Designing a minibinder against RNA pyrophosphohydrolase

Target, RNA pyrophosphohydrolase: MIDSDGFRPNVGIILANEAGQVLWARRINQEAWQFPQGGINDRETPEEALYRELNEEVGLEAGDVRILACTRGWLRYRLPQRLVRTHSQPLCIGQKQKWFLLRLMSDEARVRMDITSKPEFDGWRWVSYWYPLGQVVTFKREVYRRALKELAPRLLARD

Starting binder: MDETFKKLIEAVINAKSPKSFFKYQNLAVDAFITGDVSEDAFELLMKLLKEIAEKHPEYREEAMSMIEALKYLYKEKKEE

Backbone model:
Amino acid sequence: MIDSDGFRPNVGIILANEAGQVLWARRINQEAWQFPQGGINDRETPEEALYRELNEEVGLEAGDVRILACTRGWLRYRLPQRLVRTHSQPLCIGQKQKWFLLRLMSDEARVRMDITSKPEFDGWRWVSYWYPLGQVVTFKREVYRRALKELAPRLLARD
Amino acid sequence: MDETFKKLIEAVINAKSPKSFFKYQNLAVDAFITGDVSEDAFELLMKLLKEIAEKHPEYREEAMSMIEALKYLYKEKKEE
């Protein structure tokens, strides 16, 4: 549900392997790459939305991952004006996100992006943890910087 | 220049497996972000990444993207 300031609540997924690389996904029919992300439905907690999006977009179940950390507050980005749907009510001007750092506990062969009838991604690969900050579309870059910076210490923590 | 940071740089250069390479790279960037960042430390890390891009084709794209990421991180830290 879009909030009173025009922001849609959303979760972002940073899925790390044991080498400390993170999953980076290509938007279907585009040369645009991003972390998996998705909206938080009415009456969902952020964690419930995380597991639903993890399954829908990445094909993994809760047992395939361990949550290492979540960002503490909302991280907001605004859409470029050209992407704002001005005829929509309520007007959505951007997203507010909670970001989760996950550890993959299962074989990476279990990753699937084609389990739904409307997949968001058509490919993925492992990249270094900070690689996405250099690649992400400009209007998301500050949110990526803040999320990656907050979560980085948990990537290196034992257990 | 911090000796811990220099050791991490050397560990990246000398890494013998992908796991070690990414572990030490992540630690070096974390040390860069959380420490008192000097222009010398930034330039050293940039020089390392350029060397990786030249000598290790398997890491070239990641090194180049890391260079862009670090420019952004350095700019934001200087503005704080």
């Amino acid at each position: 549900m879009i909030d009173s300031d025009g922001f849609r609540p959303n979760v972002g997924i940073i899925l790390a392997n044991e080498a400390g690389q993170v999953l980076w996904a290509r938007r279907i029919n585009q040369e645009a790459w991003q972390f998996p992300q998705g909206g938080i439905n009415d009456r969902e907690t952020p964690e419930e939305a995380l597991y639903r999006e993890l399954n829908e977009e990445v094909g993994l179940e809760a047992g395939d991952v361990r949550i290492l950390a979540c960002t503490r507050g909302w991280l907001r980005y605004r859409l470029p004006q050209r992407l704002v749907r001005t005829h929509s009510q309520p007007l959505c001007i951007g997203q507010k996100q909670k970001w989760f750092l996950l550890r993959l506990m299962s074989d990476e062969a279990r990753v699937r992006m084609d389990i739904t009838s409307k997949p968001e991604f058509d490919g993925w690969r492992w990249v270094s943890y900070w690689y996405p900050l250099g690649q992400v579309v400009t209007f998301k870059r500050e949110v990526y910087r803040r999320a990656l910076k907050e979560l980085a210490p948990r990537l290196l923590a034992r257990d | 220049m911090d000796e811990t940071f220099k050791k991490l740089i050397e560990a990246v250069i000398n890494a013998k497996s992908p796991k070690s390479f990414f572990k030490y790279q992540n630690l070096a960037v974390d040390a860069f972000i959380t420490g008192d960042v000097s222009e010398d430390a930034f330039e050293l890390l940039m020089k390392l990444l350029k060397e990786i891009a030249e000598k290790h084709p398997e890491y070239r794209e990641e090194a180049m993207s890391m260079i862009e990421a670090l420019k952004y991180l350095y700019k934001e830290k200087k503005e704080e």

All structures and binding outcomes here are computed predictions, not measurements.

1. The first mutant carries A69Q, in binder helix 4, where the alanine rests against target L133. The predicted result is a large loss of binding. No reliable bound arrangement emerges, which suggests that glutamine is too big for this spot. The starting design remains the running best.

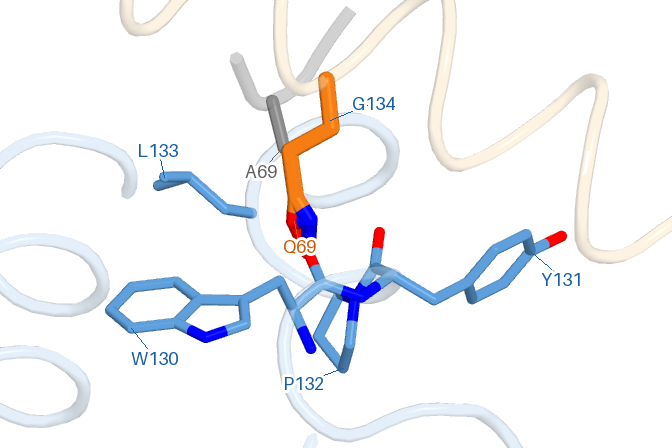
A69Q, with the old side chain gray, the new one orange, and target W130, Y131, P132, L133 and G134 blue. Only one of the repeated predictions is pictured each time, with dashes for its possible hydrogen bonds; the text follows the consensus of the predictions, so the two can differ.

2. S65N changes a helix 4 serine that touches target Y131 and Q135, hydrogen bonding to Q135 and the Y131 backbone. The modelled mutant binds more loosely than the running best. Asparagine keeps these contacts except the backbone bond, and its extra bulk may fit poorly so near the target's main chain.

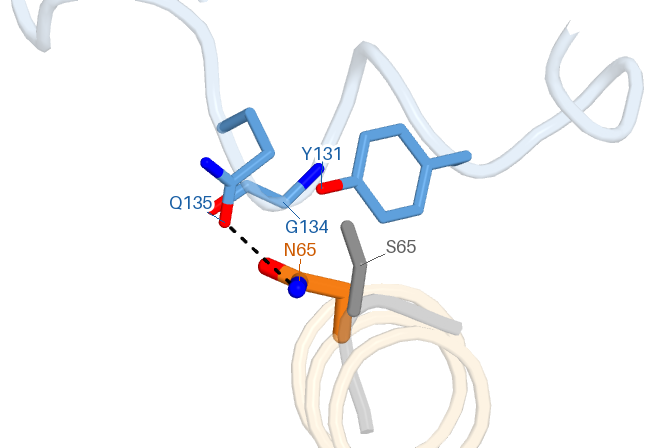
S65N beside target Y131, G134 and Q135.

3. E80R reverses the charge of the binder's last residue, which only grazes target R145 and K149. In this binder, the change is a predicted setback for binding. The arginine lies near target R145, so repulsion between positive charges is the likely cause.

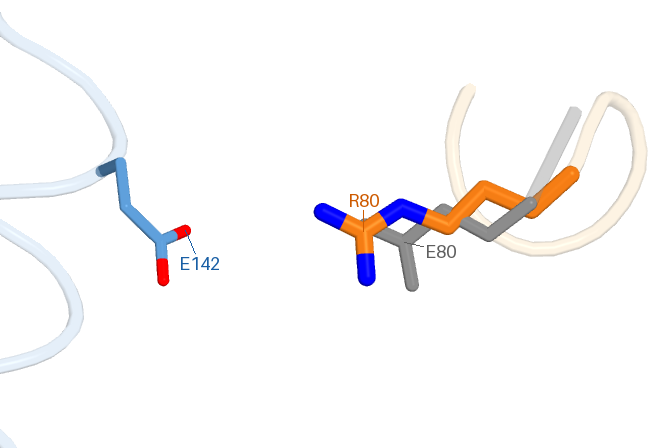
E80R with target E142, the old binder overlaid on the new pose.

4. E62F replaces a helix 4 glutamate that touches target V127 and Y131 and hydrogen bonds to the S128 backbone. In the model, it leaves the binder about as sticky as before. The binder docks differently, with F62 against target Y129, L155 and L156, perhaps trading polar contact for hydrophobic contact. The change is not kept.

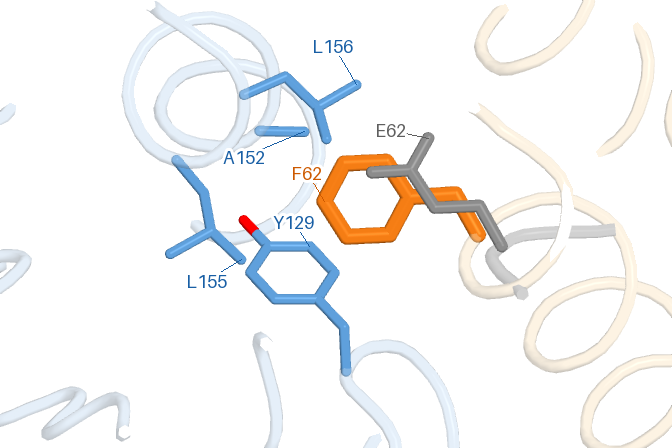
E62F with target Y129, A152, L155 and L156, the old binder overlaid on the new pose.

5. S65E returns to the serine that bonds to target Y131 and Q135. The substitution sharply reduces predicted affinity. No convincing complex forms, plausibly because a longer, charged side chain is even harder to accommodate than asparagine.

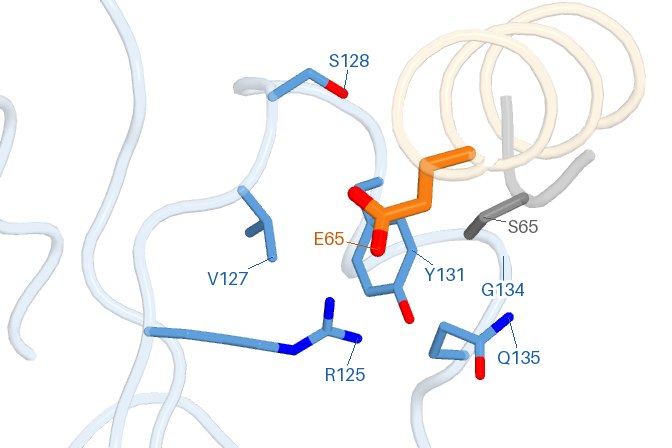
S65E overlaid on the earlier design's pose, near target Y131, G134 and Q135.

6. T34R changes a helix 2 threonine with no consistent target contact. The prediction is a gain in binding. Arginine reaches target P153, and its long side chain probably adds contact at the interface edge. T34R enters the running best.

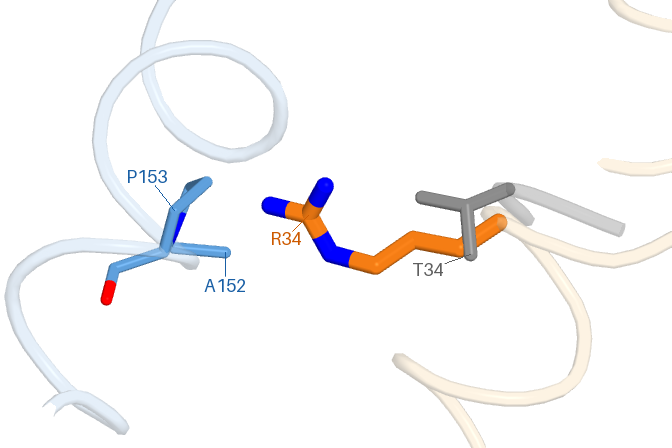
T34R beside target A152 and P153.

7. N26D and I33D come together in helix 2. Binder N26 touches target Y129 and hydrogen bonds to the G20 and Y129 backbones, while binder I33 lies against target W130 and K149. This mutant is predicted to bind more tightly than the running best. D33 forms salt bridges with target R145 and K149, whereas D26 only brushes target W130 and L156. The binder shifts: its Q25 gains target W130 and its E68 gains G134, while its L27 and D30 leave L156 and its E61 loses a bond to Y131. Charge pairing is a plausible reason, but neither change is tested alone. Both are kept.

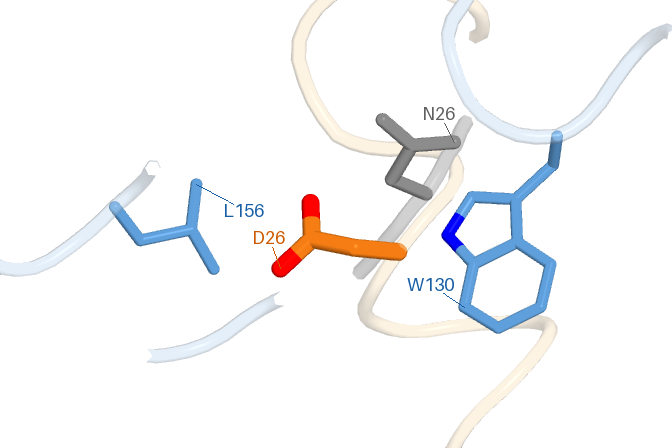
N26D with target W130 and L156, the old binder overlaid on the new pose.

8. E68Q and L73K alter helix 4, where E68 touches target G134 and L73 touches target L133 and R145. Together they are a setback for modelled binding. Q68 still meets G134, and K73 lies against target W130 and L133. The pose shifts, with binder D26 engaging target S128 and Y129 as binder Q25 releases S128 and W130. A charge on this hydrophobic patch may be costly, though the two changes cannot be separated.

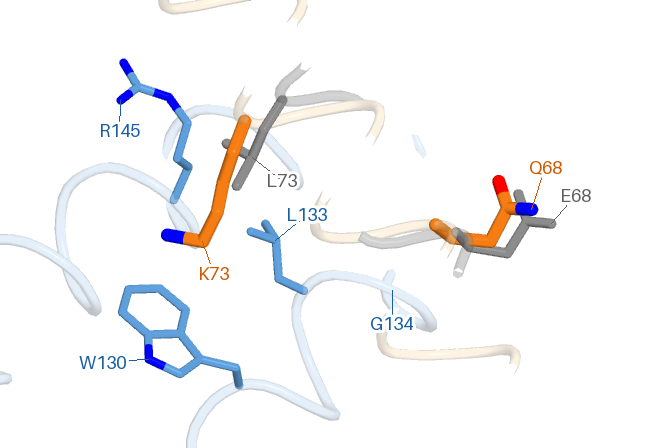
L73K and E68Q with target W130, L133, G134 and R145.

9. E62D shortens the glutamate that now hydrogen bonds to target S128, at both backbone and side chain, and touches Y131. It renders the binder less sticky in the prediction. Aspartate scarcely reaches either residue, so an acid here probably needs glutamate's length. Elsewhere, binder D26 gains target L156, and binder Q25 loses its bond to the W130 backbone.

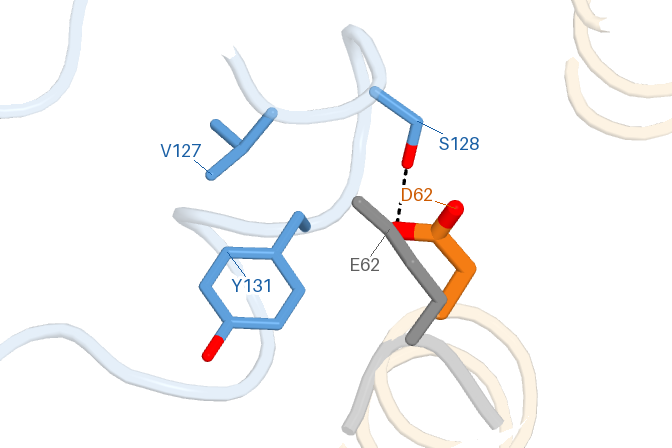
E62D beside target V127, S128 and Y131.

10. L73E replaces the leucine lying against target L133 and R145. The substitution greatly reduces computed affinity. No dependable pose is found, despite the positive arginine nearby. As with the lysine mutant, the likely lesson is that this position needs a nonpolar side chain.

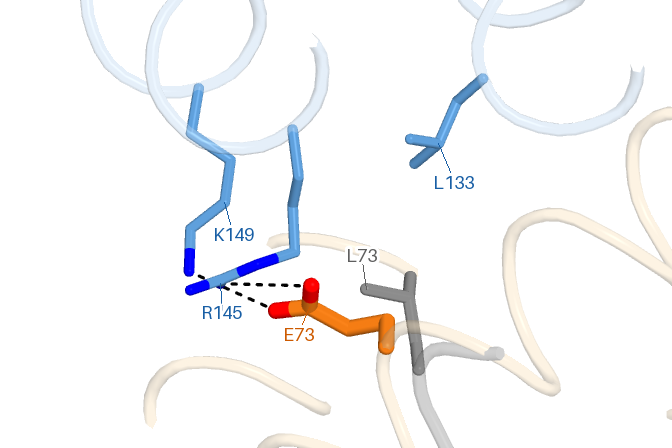
L73E with target L133, R145 and K149.

11. A69L enlarges the alanine facing target L133. The binding prediction is a large loss. The binder finds no well-defined placement. Since polar glutamine and nonpolar leucine fare alike, the limit appears to be space.

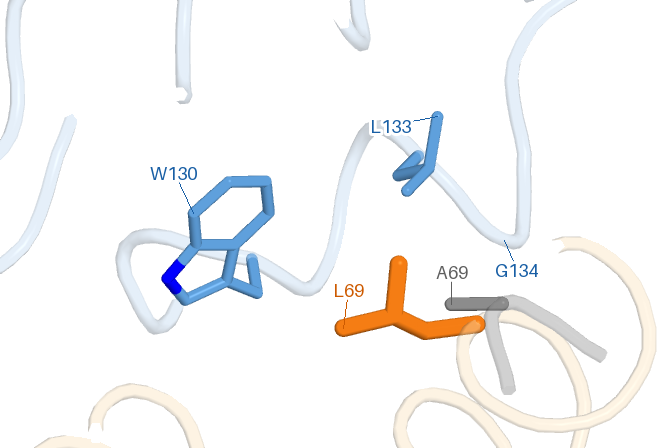
A69L overlaid on the earlier design's pose, with target W130, L133 and G134.

12. D30Y changes a helix 2 aspartate that no longer makes steady target contact. The resulting binder is expected to hold the target more tightly than the running best. Tyrosine settles against target W130, A152, P153, L156 and A157, and its ring probably helps by covering this hydrophobic surface. The pose shifts, with binder D26 gaining and Q25 losing contacts as in mutant 8, so that exchange alone is unlikely to explain the result. D30Y is carried forward.

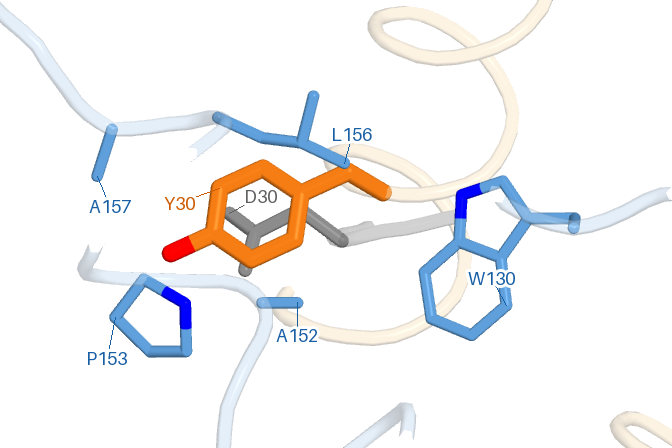
D30Y with target W130, A152, P153, L156 and A157, the old binder overlaid on the new pose.

13. F22Y and M66L are made together. F22, in helix 2, skims target Q21 and S128, and M66, in helix 4, rests on target W130. The pair is about neutral for predicted binding. Y22 remains marginal, L66 keeps W130 and adds target Y131, and binder K77 comes near the like-charged target K149. Small effects may cancel, and neither change is kept.

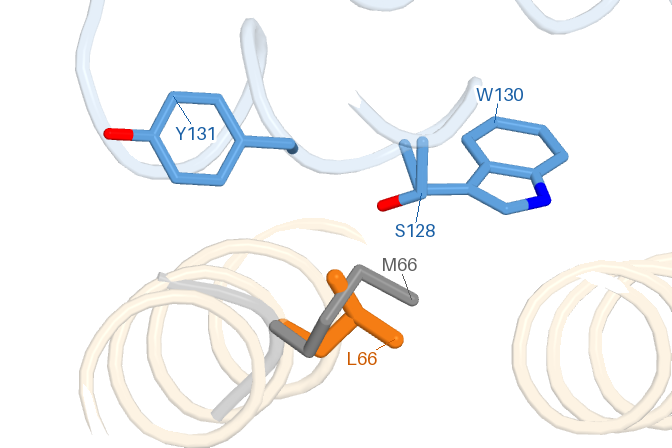
M66L beside target S128, W130 and Y131.

14. S65A removes the hydroxyl that bonds to target Q135 and the Y131 backbone. The modelled binder is hardly more or less sticky. Alanine touches both residues without hydrogen bonds. Read alongside S65N and S65E, this suggests that smallness matters more here than bonding. Serine stays.

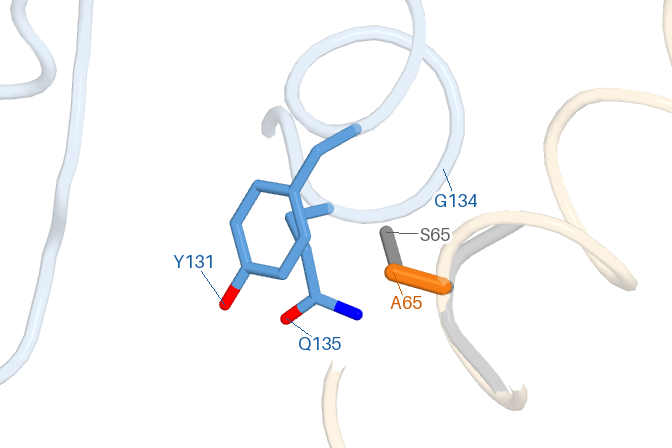
S65A beside target Y131, G134 and Q135.

15. F22Q replaces the phenylalanine that makes only glancing contact with target Q21 and S128. The substitution enhances predicted affinity. Glutamine hydrogen bonds to target Q21 and sits against S128, apparently suiting this polar edge better than an aromatic ring does. F22Q joins the running best.

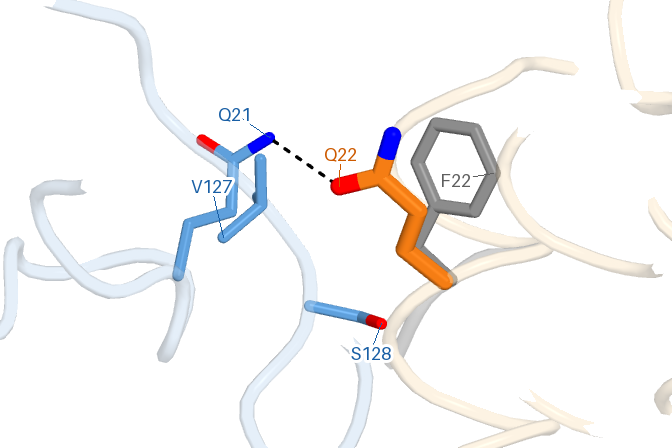
F22Q beside target Q21, V127 and S128.

16. E76K reverses a helix 4 charge that lies against target R145 and near the negative target E142. The computed outcome is a large loss of binding. Lysine still touches R145, but binder D26 loses a backbone hydrogen bond to target W130, and binder Y30 loses W130 and A157. A positive charge beside R145 may unsettle the wider interface, outweighing any relief near E142.

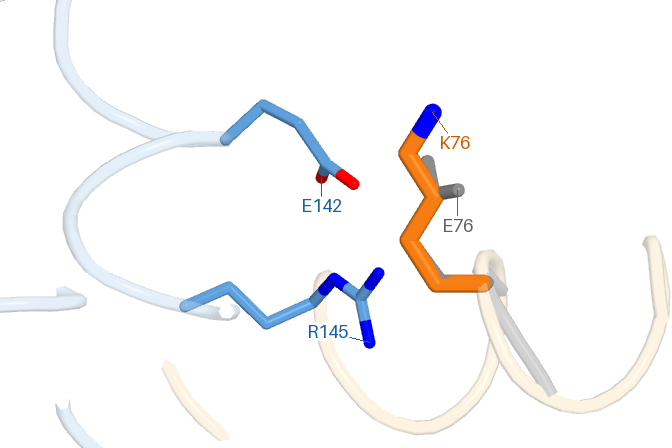
E76K with target E142 and R145.

17. T4D changes a helix 1 threonine with no lasting target contact. In this binder, it is predicted to be roughly neutral for binding. Aspartate makes no steady contact either, which probably explains the result, and it is not kept.

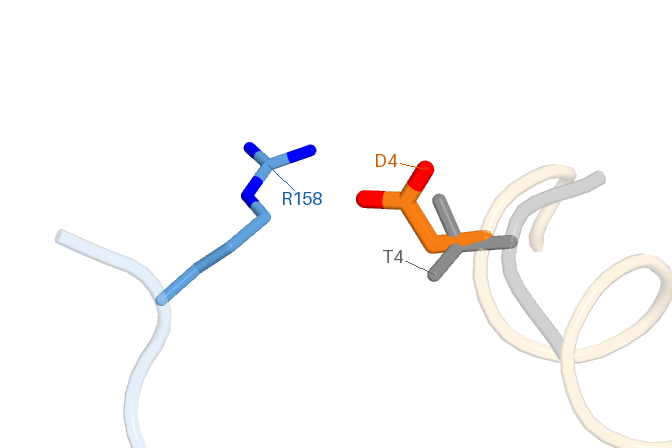
T4D with target R158.

The best design overall is mutant 15, which carries F22Q, N26D, D30Y, I33D and T34R. It is predicted to bind far better than the start, with a confidently modelled interface.

Final binder: MDETFKKLIEAVINAKSPKSFQKYQDLAVYAFDRGDVSEDAFELLMKLLKEIAEKHPEYREEAMSMIEALKYLYKEKKEE

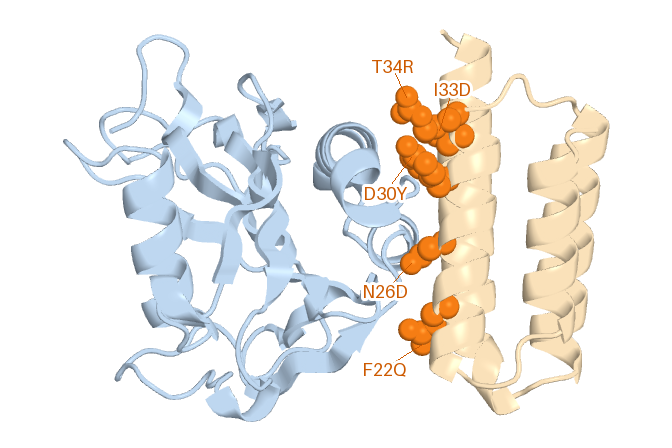
The final complex, with the target pale blue, the binder pale orange, and side chains that differ from the start as orange spheres.

The predictions favor a binder whose helices 2 and 4 cover the target's hydrophobic surface around W130, L133 and L156. On the binder, that means an aromatic ring at 30, nonpolar side chains at 27, 29, 66 and 73, and small residues at 65 (serine or alanine) and 69 (alanine). Binder Y72 also lies on target L133 and bonds to E142, and binder E61 pairs with target R125, though neither is varied.

Around this core, the predictions favor polar partners. Binder Q22 bonds to target Q21, binder D26 to the target backbone at Y129 and W130, and binder E62 to target S128, while binder R34 offers reach toward target P153. Acids at binder 33, 76 and 80 suit the positive patch of target R145 and K149. The changes to avoid are added bulk at 65 or 69, a charge at 73, a shorter acid at 62, and a positive charge at 76 or 80.